Designing an antibody against a DUF3992 protein from Sutcliffiella

How do you bind a patch of protein where greasy side chains sit right beside charged ones? Aromatic rings gain from being covered, but a charge buried without a partner carries a cost. That is the problem posed by this site on a DUF3992 domain-containing protein from Sutcliffiella, and our binder is an antibody Fv. All structures and binding outcomes here are computational estimates, and none has been measured.

The target: MSVVTWCFEKEREKVTDSFSGHFSLGCGEENVVLWESNKSVAVCTLSVFLAESCGEGVTVQVVDRKGCVETFTVTTNNTRSRTFKNVKEIRVTCEPGLQSFFCYGRYCCDVHYFI

The starting antibody: VH: QVQLTESGPGLVAPSQSLSITCTVSGFSLTSFGVHWVRQPPGKGLEWLVVILADGSTKYNSALKSRLSISKDNSKSQVFLKMNSLQTDDTAMYYCARERHFEYWGQGTTLTVSS VL: DIELTQSPATLSVTPGDSVSLSCRASQSVYVKLHWYQQKSHESPRLLIKYADERESGIPSRFSGSGSGTDFTLSINSVETEDFGMYFCQQRENGVATFGGGTKLEIK

Predicted structure:
Amino acid sequence: MSVVTWCFEKEREKVTDSFSGHFSLGCGEENVVLWESNKSVAVCTLSVFLAESCGEGVTVQVVDRKGCVETFTVTTNNTRSRTFKNVKEIRVTCEPGLQSFFCYGRYCCDVHYFI
Amino acid sequence: QVQLTESGPGLVAPSQSLSITCTVSGFSLTSFGVHWVRQPPGKGLEWLVVILADGSTKYNSALKSRLSISKDNSKSQVFLKMNSLQTDDTAMYYCARERHFEYWGQGTTLTVSS
Amino acid sequence: DIELTQSPATLSVTPGDSVSLSCRASQSVYVKLHWYQQKSHESPRLLIKYADERESGIPSRFSGSGSGTDFTLSINSVETEDFGMYFCQQRENGVATFGGGTKLEIK
């Protein structure tokens, strides 16, 4: 158990990225990509705020690297936050309806991965 | 480049009808709706009506009985009609693109005078 | 319909002053309150959307705050190009309403 174990047990560097954005979608616009990663993502914490929507809300789709899709809904004037693993893509669908002219919201994401 | 341009008759007698046109470029009327807003001289802004990309419409309830809106997607034109004009309909008439009213035309003046 | 009341009707200031413009809604619009500037002989220009979100290209001296029924547009260190009319707008339930406006003029 010497300095040589240093080469085999070298800690991977944890990288944290934080980013935010907005989305503006026409009523019924589907699967619009908000963010796509070309790197492995260990953990992603996503927060979505919905200010305006045509129907009951928007559907958020989180696609992992295996192609599995998790979905959740954000209703107007509310924020939902969830944590996901192995994220490849985040998409939004503006549910159709007559309550407004379009869907508008904000999102932010904290992403943690190792190099 | 997104542009909107209003055109209209300028001067109209009371009790007549107004027809004004908004000609758009840089976007498709099948993708974005268009609002009409007026401003009497020296006064504030009054929203009139919207026609959405799918052709559905919403009207200012106080003016609904006198207003109609239509569009021709192939000509990139939106048409506003207002009936039974009175002198207090004298205003600058603007068209503006949804979603956030981030693009406005230069406006066209309507004077209603006998 | 939701009514928007702007106050004061007129603000007379010297360039370099900081000012606040008020907009009050007759019922809650949550954060769906937007601000426009209109200079003399020009079309309105979007400044702030959703209470506090500055539109691209708008100087950082403009800021917005508030939620529910009470909203404020602040201009830090007014410049000569800032004189003109300021309107608030809401679009709740697919109906747009503008406030009566505040005139910002040179003292």

Numbering is sequential along each chain. H: and L: mark heavy- and light-chain residues, and unprefixed residues belong to the target. Initially, the heavy chain meets the loop carrying Leu98, Phe101 and Phe102, while the light chain mostly faces strand residues, including Glu52, Tyr104 and Arg106. Each variant is compared with the template, the best design so far.

1. We begin with L:Lys49Gly, and the predicted verdict is an equivalent binder. This framework lysine rests against Tyr104, and glycine gives up that contact. Meanwhile L:Glu53 settles against Tyr104 and L:Lys32 against Ala51, which may compensate. The starting design remains the template.

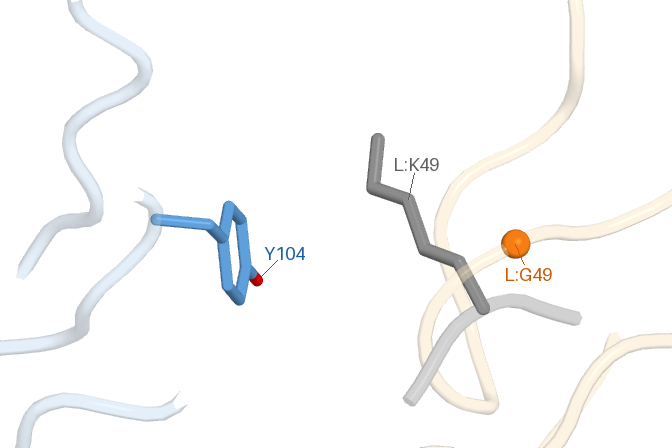
L:Lys49Gly near Tyr104, with the old side chain in gray, the new in orange and target residues in blue. Throughout, dashed lines are the polar contacts of just the one model drawn; the description keeps to bonds found in a majority of the models.

2. Under H:Arg99Met with L:Tyr50Met, predicted binding is impaired. The CDR-H3 arginine hydrogen-bonds to Ser24, and the CDR-L2 tyrosine to Glu52. The methionines still find surfaces to cover, Phe101 and Phe102 for the first, Glu52 and Tyr104 for the second, but those bonds disappear and the pose shifts. Either mutation could be responsible.

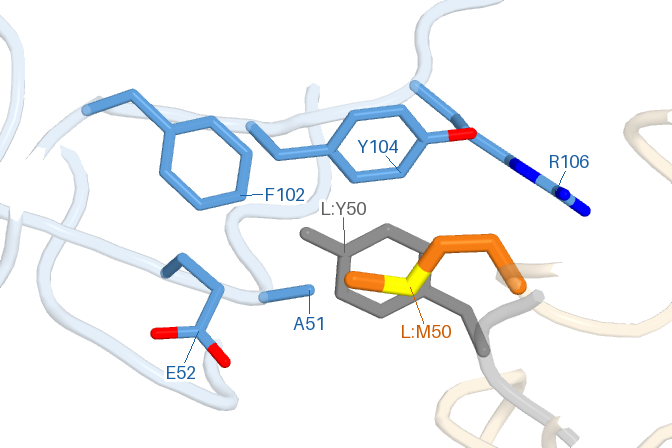
L:Tyr50Met with Ala51, Glu52, Phe102, Tyr104 and Arg106.

3. With the template as baseline, H:Arg99Pro plus L:Tyr30His leaves predicted affinity about level. Proline loses the Ser24 bonds but stays against Phe102. In CDR-L1, histidine takes over tyrosine's contact with Asn77, and L:Lys32 gains a hydrogen bond there. So the arginine seems dispensable, at least in this pairing. We keep the template.

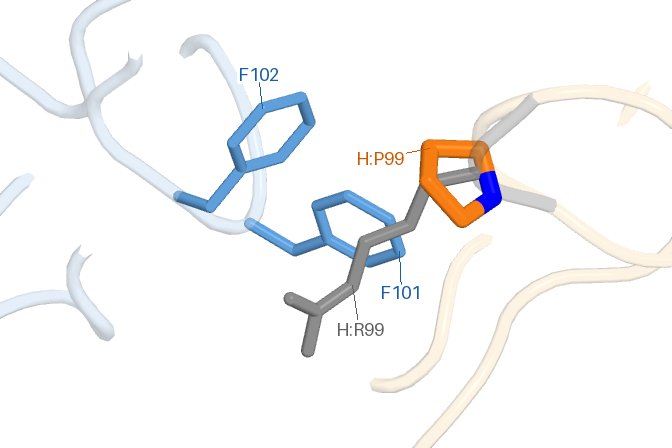
H:Arg99Pro with Phe101 and Phe102, the old binder laid onto the new pose.

4. Now H:Phe101Leu with L:Tyr30Phe versus the template: they are predicted to bind about the same. The antibody's H:Phe101, in CDR-H3, has no lasting target contact, and neither does its replacement. L:Phe30 keeps Asn77 and also reaches Phe49, without evident benefit, so neither mutation is retained.

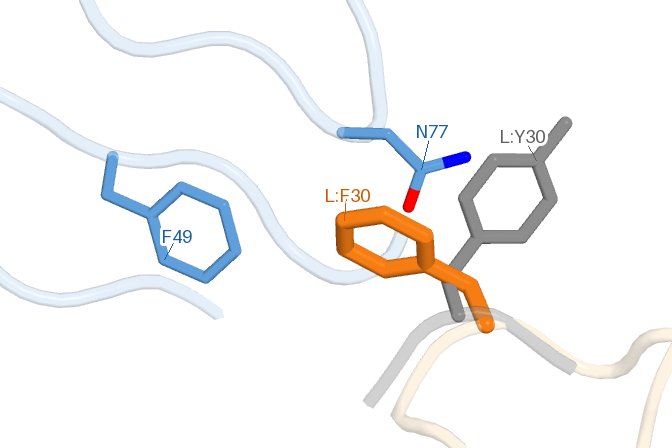
L:Tyr30Phe with Phe49 and Asn77.

5. After H:Ser56His, predicted binding is better than the template's. The CDR-H2 serine makes no consistent contact, whereas the longer histidine just grazes Leu98. Its ring may begin to cover this hydrophobic loop, though so faint a contact hardly explains the gain. This variant becomes the template.

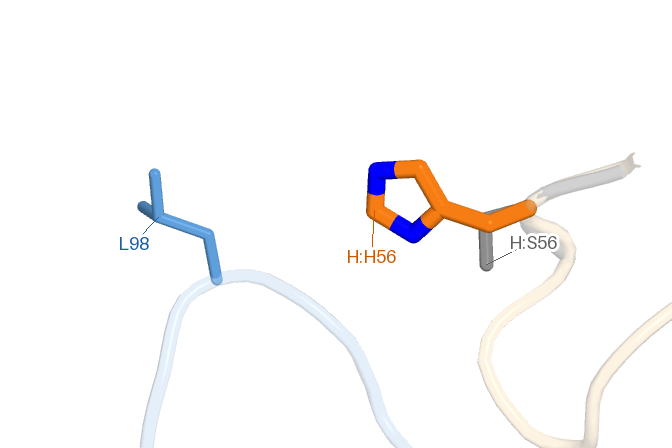
H:Ser56His near Leu98, the old binder laid onto the new pose.

6. For H:Glu98Arg with L:Lys32Leu, the predicted verdict is a severely impaired binder. In the template, the CDR-H3 glutamate brushes Phe101, and the CDR-L1 lysine hydrogen-bonds to Asn77 and the Ala51 backbone. Leucine cannot make those bonds, and arginine reverses a charge. With no reliable pose for the variant, either explanation remains conjecture.

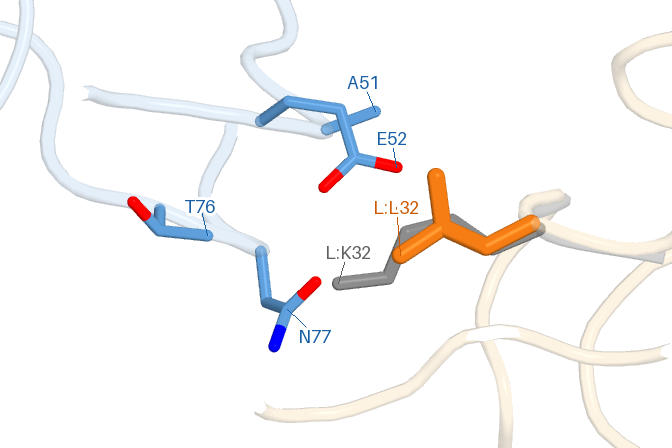
L:Lys32Leu with Ala51, Glu52, Thr76 and Asn77, the variant laid onto the earlier design's pose.

7. Under H:Lys58Gly, predicted binding is preserved. This CDR-H2 lysine hydrogen-bonds to Gln99, and glycine leaves no lasting contact. A bond between flexible polar groups may be worth little when water can stand in. The template keeps its lysine.

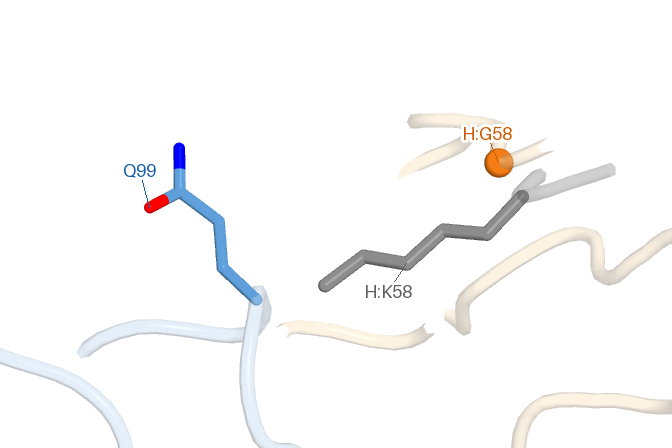
H:Lys58Gly near Gln99.

8. Against the template, L:Lys49Trp lowers predicted affinity. The lysine here only skims Arg106, while tryptophan lies against Tyr104, and H:Glu98 gains contact with Phe101. Those additions do not explain a loss. Since glycine was tolerated, perhaps the bulky indole crowds its neighbors.

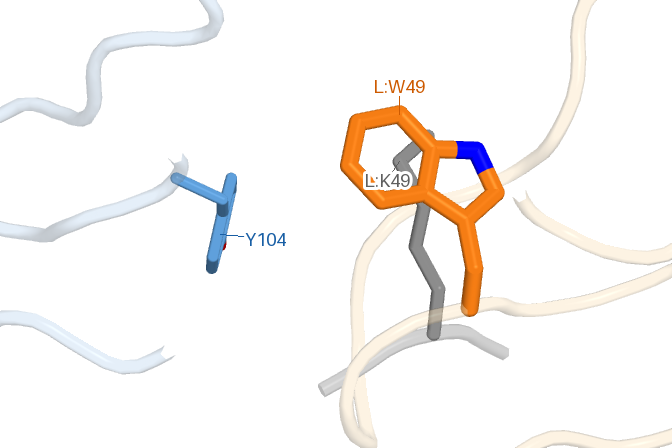
L:Lys49Trp beside Tyr104.

9. Next, H:Arg99Lys with L:Glu92Phe versus the template: the variant is predicted to bind more weakly. Lysine keeps the charge and the Phe102 contact, but trades Ser24 for backbone bonds to Gln99 and Phe101. In CDR-L3, phenylalanine replaces a noncontacting glutamate and only grazes Asn77. Proline also lost Ser24, without a penalty, so the rerouted lysine or the poorly buried ring may matter more.

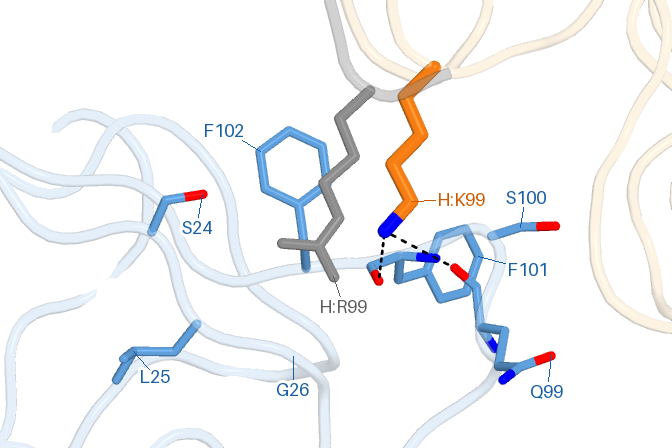
H:Arg99Lys with Ser24, Leu25, Gly26 and the loop from Gln99 to Phe102.

10. After L:Tyr50Leu with L:Gly94Ser, predicted binding is far worse than the template's, and no dependable pose emerges. The tyrosine spans Ala51, Glu52 and Tyr104, a surface that branched leucine may fit poorly. But the CDR-L3 glycine lies close to Phe101, where even serine might intrude, and we cannot separate the two effects.

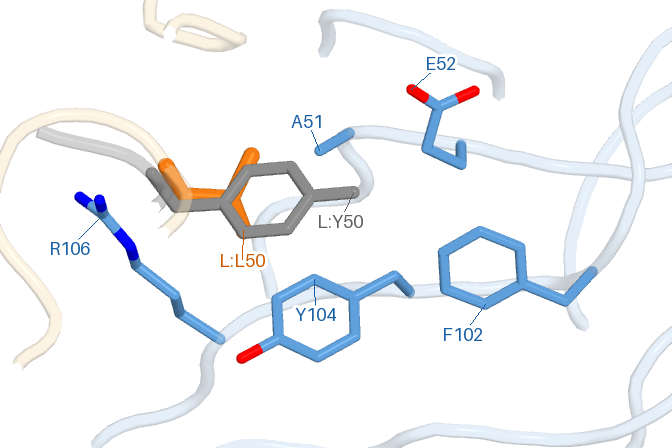
L:Tyr50Leu with Ala51, Glu52, Phe102, Tyr104 and Arg106.

11. For L:Tyr30Phe alone, the predicted verdict is an equivalent binder. Both rings lean on Asn77, so the hydroxyl appears to contribute little. The template is unchanged.

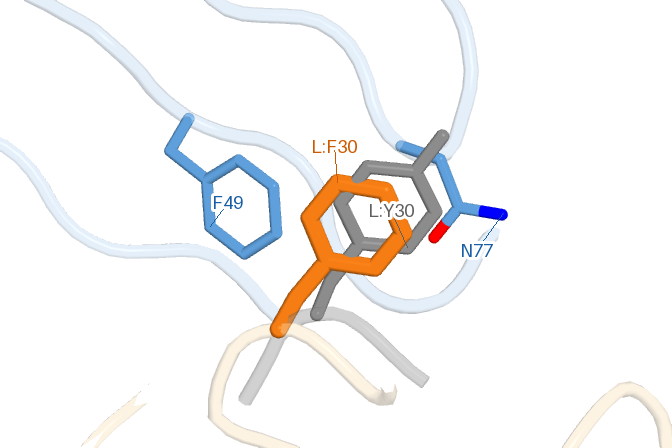
L:Tyr30Phe with Phe49 and Asn77.

12. Under H:Asp54Tyr with L:Tyr50Phe, predicted binding is impaired. In CDR-H2, aspartate's contact with Ser100 gives way to tyrosine's glancing touch on Cys27. L:Phe50 keeps Ala51 and Tyr104 but loses the hydrogen bonds to Glu52 and Arg106. Either loss may outweigh the new heavy-chain packing on Leu98 and Phe101.

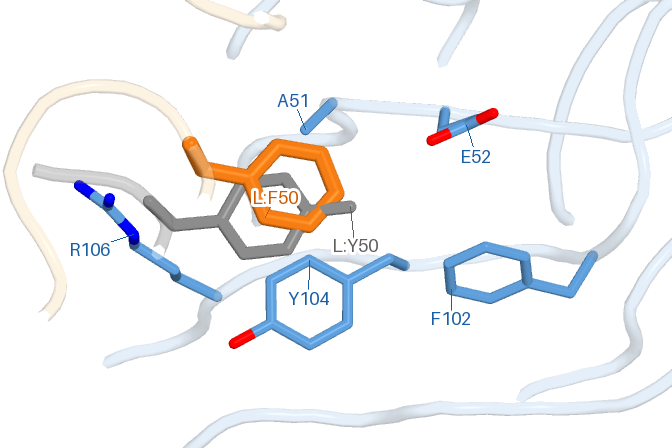
L:Tyr50Phe with Ala51, Glu52, Phe102, Tyr104 and Arg106.

13. With the template as baseline, H:Leu52Gly plus L:Tyr30Met raises predicted affinity greatly. Removing the CDR-H2 leucine nearly erases that position's contact with Phe101, yet H:Val50 and H:His56 now close against that ring, and the histidine also covers Leu98. Perhaps the leucine was in the way. Methionine keeps Asn77 and adds Phe49, so the credit belongs to the pair. Notice that L:Tyr50 loses its bond to Glu52, which therefore seems nonessential. This is our new template.

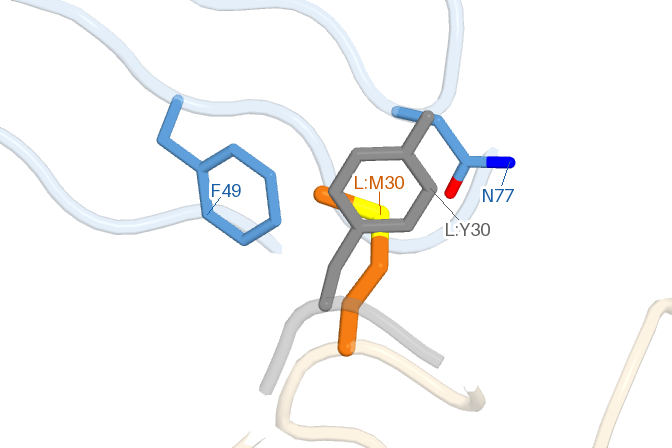
L:Tyr30Met with Phe49 and Asn77.

14. So, H:Val50Ile versus this template: they are predicted to bind alike. Both branched side chains sit against Phe101 from CDR-H2, and the extra carbon apparently adds little. Valine stays.

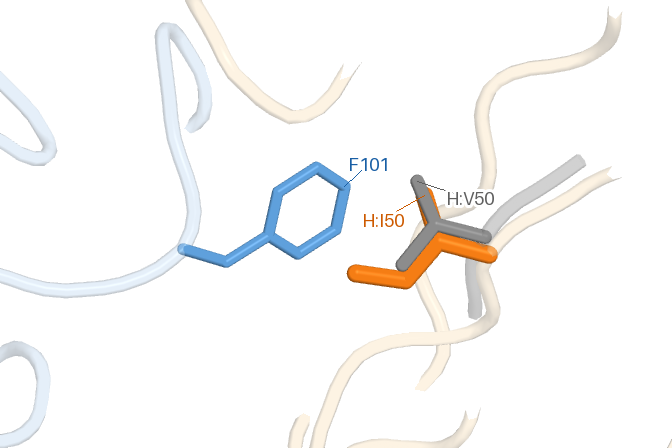
H:Val50Ile beside Phe101.

15. After H:His100Ser with L:Tyr50His, predicted binding is on par with the template's. Serine gives up the CDR-H3 histidine's contacts with Phe102 and Tyr104. L:His50 loses Ala51 but retains Tyr104 and the backbone bond to Arg106, suggesting that a smaller polar ring can serve here. Neither mutation goes forward.

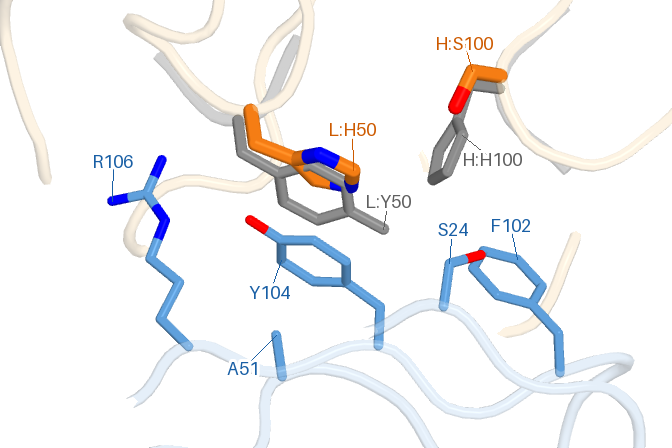
L:Tyr50His and H:His100Ser with Ser24, Ala51, Phe102, Tyr104 and Arg106.

16. For H:Glu98Leu with L:Lys32Ser, the predicted verdict is a severely impaired binder. Leucine loses the glutamate's packing on Phe101 and scarcely reaches Phe102, which H:His100 also releases. Serine appears too short for lysine's bonds to Ala51 and Asn77. As in variant 6, these positions change together, so neither can be singled out.

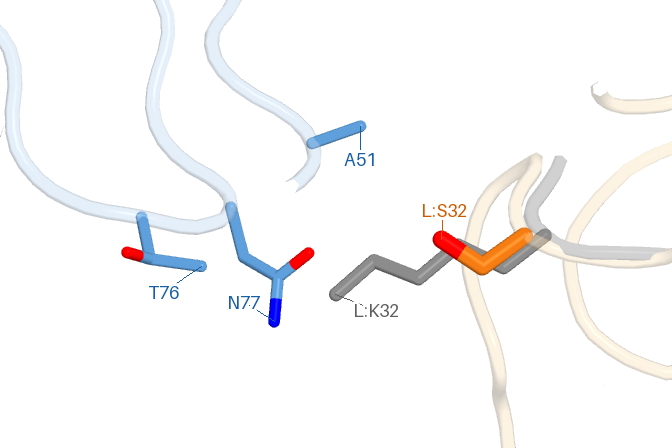
L:Lys32Ser with Ala51, Thr76 and Asn77.

17. Under L:Met30His with L:Lys32Arg, predicted binding is improved. Histidine gives up Phe49 but hydrogen-bonds to Asn77. Arginine keeps both of lysine's bonds and lies against Glu52, where its positive charge should be welcome. Nearby, L:Tyr50 regains its bond to Glu52, and L:Lys49 and L:Glu53 meet Tyr104, although L:Asn93 leaves Gln99. The richer polar network plausibly explains the gain, and both mutations enter the template.

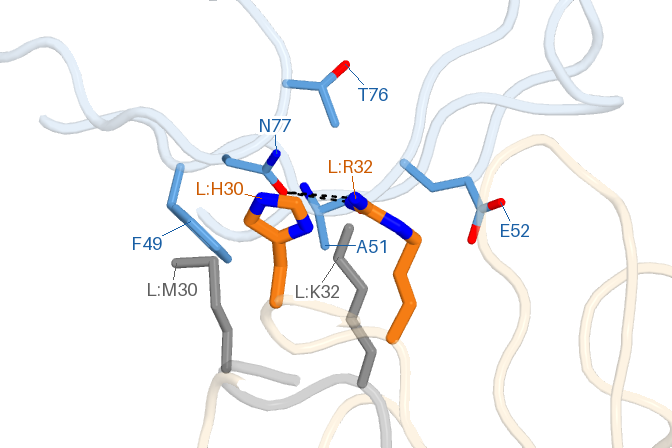
L:Lys32Arg and L:Met30His with Phe49, Ala51, Glu52, Thr76 and Asn77.

18. Against that template, H:Glu98Arg plus L:Arg91Leu lowers predicted affinity sharply, leaving no trustworthy pose. The glutamate had rested on Phe101, while the CDR-L3 arginine only brushed Glu52 and Phe102. Every variant replacing H:Glu98 fares much worse, hinting that it matters, but each carries a second mutation.

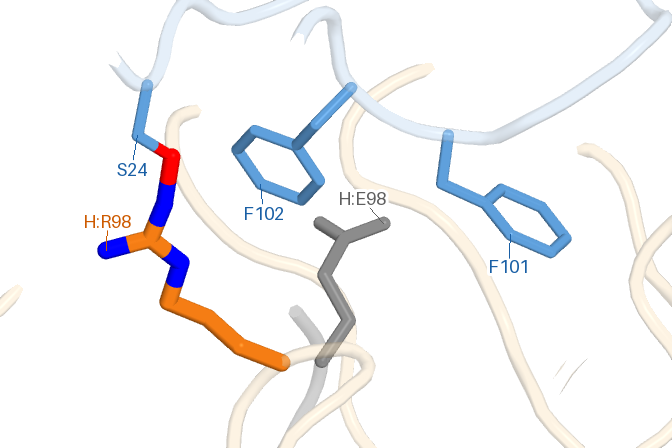
H:Glu98Arg with Ser24, Phe101 and Phe102.

The best design overall is variant 17, which differs from the start by H:Leu52Gly, H:Ser56His, L:Tyr30His and L:Lys32Arg. Its interface is modelled with confidence, and it is predicted to bind far better than the starting antibody.

Its sequence: VH: QVQLTESGPGLVAPSQSLSITCTVSGFSLTSFGVHWVRQPPGKGLEWLVVIGADGHTKYNSALKSRLSISKDNSKSQVFLKMNSLQTDDTAMYYCARERHFEYWGQGTTLTVSS VL: DIELTQSPATLSVTPGDSVSLSCRASQSVHVRLHWYQQKSHESPRLLIKYADERESGIPSRFSGSGSGTDFTLSINSVETEDFGMYFCQQRENGVATFGGGTKLEIK

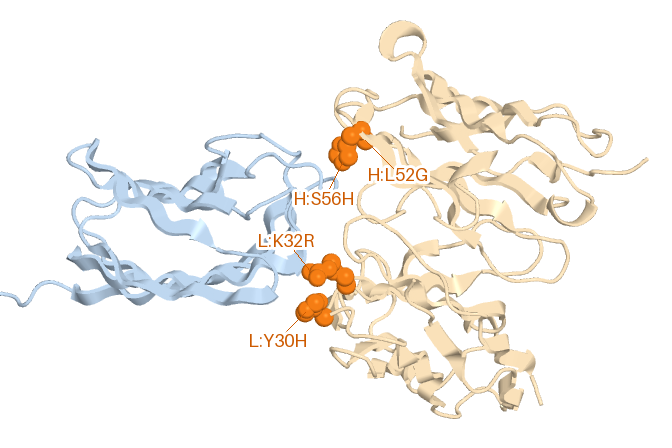
The final complex, with the target pale blue, the binder pale orange and side chains that differ from the start as orange spheres.

What, then, does this target want? On its hydrophobic loop, the predictions favor close covering of Leu98 and Phe101: histidine at H:56, valine or isoleucine at H:50, and probably room left by glycine at H:52. H:Glu98 is best retained against Phe101. H:Arg99 links Ser24 to Phe102, though proline is tolerated in one pairing.

On the polar side, they favor a long, positive hydrogen-bond donor at L:32 for Asn77 and the Ala51 backbone, with arginine there and histidine at L:30 the best combination seen. They also favor a polar ring, tyrosine or histidine, at L:50 against Tyr104. The acidic L:Asp52 and L:Glu53 form salt bridges to Arg106 in both the starting and final models, although neither is tested by mutation.

The predictions argue against tryptophan at L:49 and, less certainly because the mutations come in pairs, against replacing H:Glu98, putting short or greasy side chains at L:32, or making L:50 nonpolar. Throughout, they appear to favor a good fit and partnered polar groups over added bulk.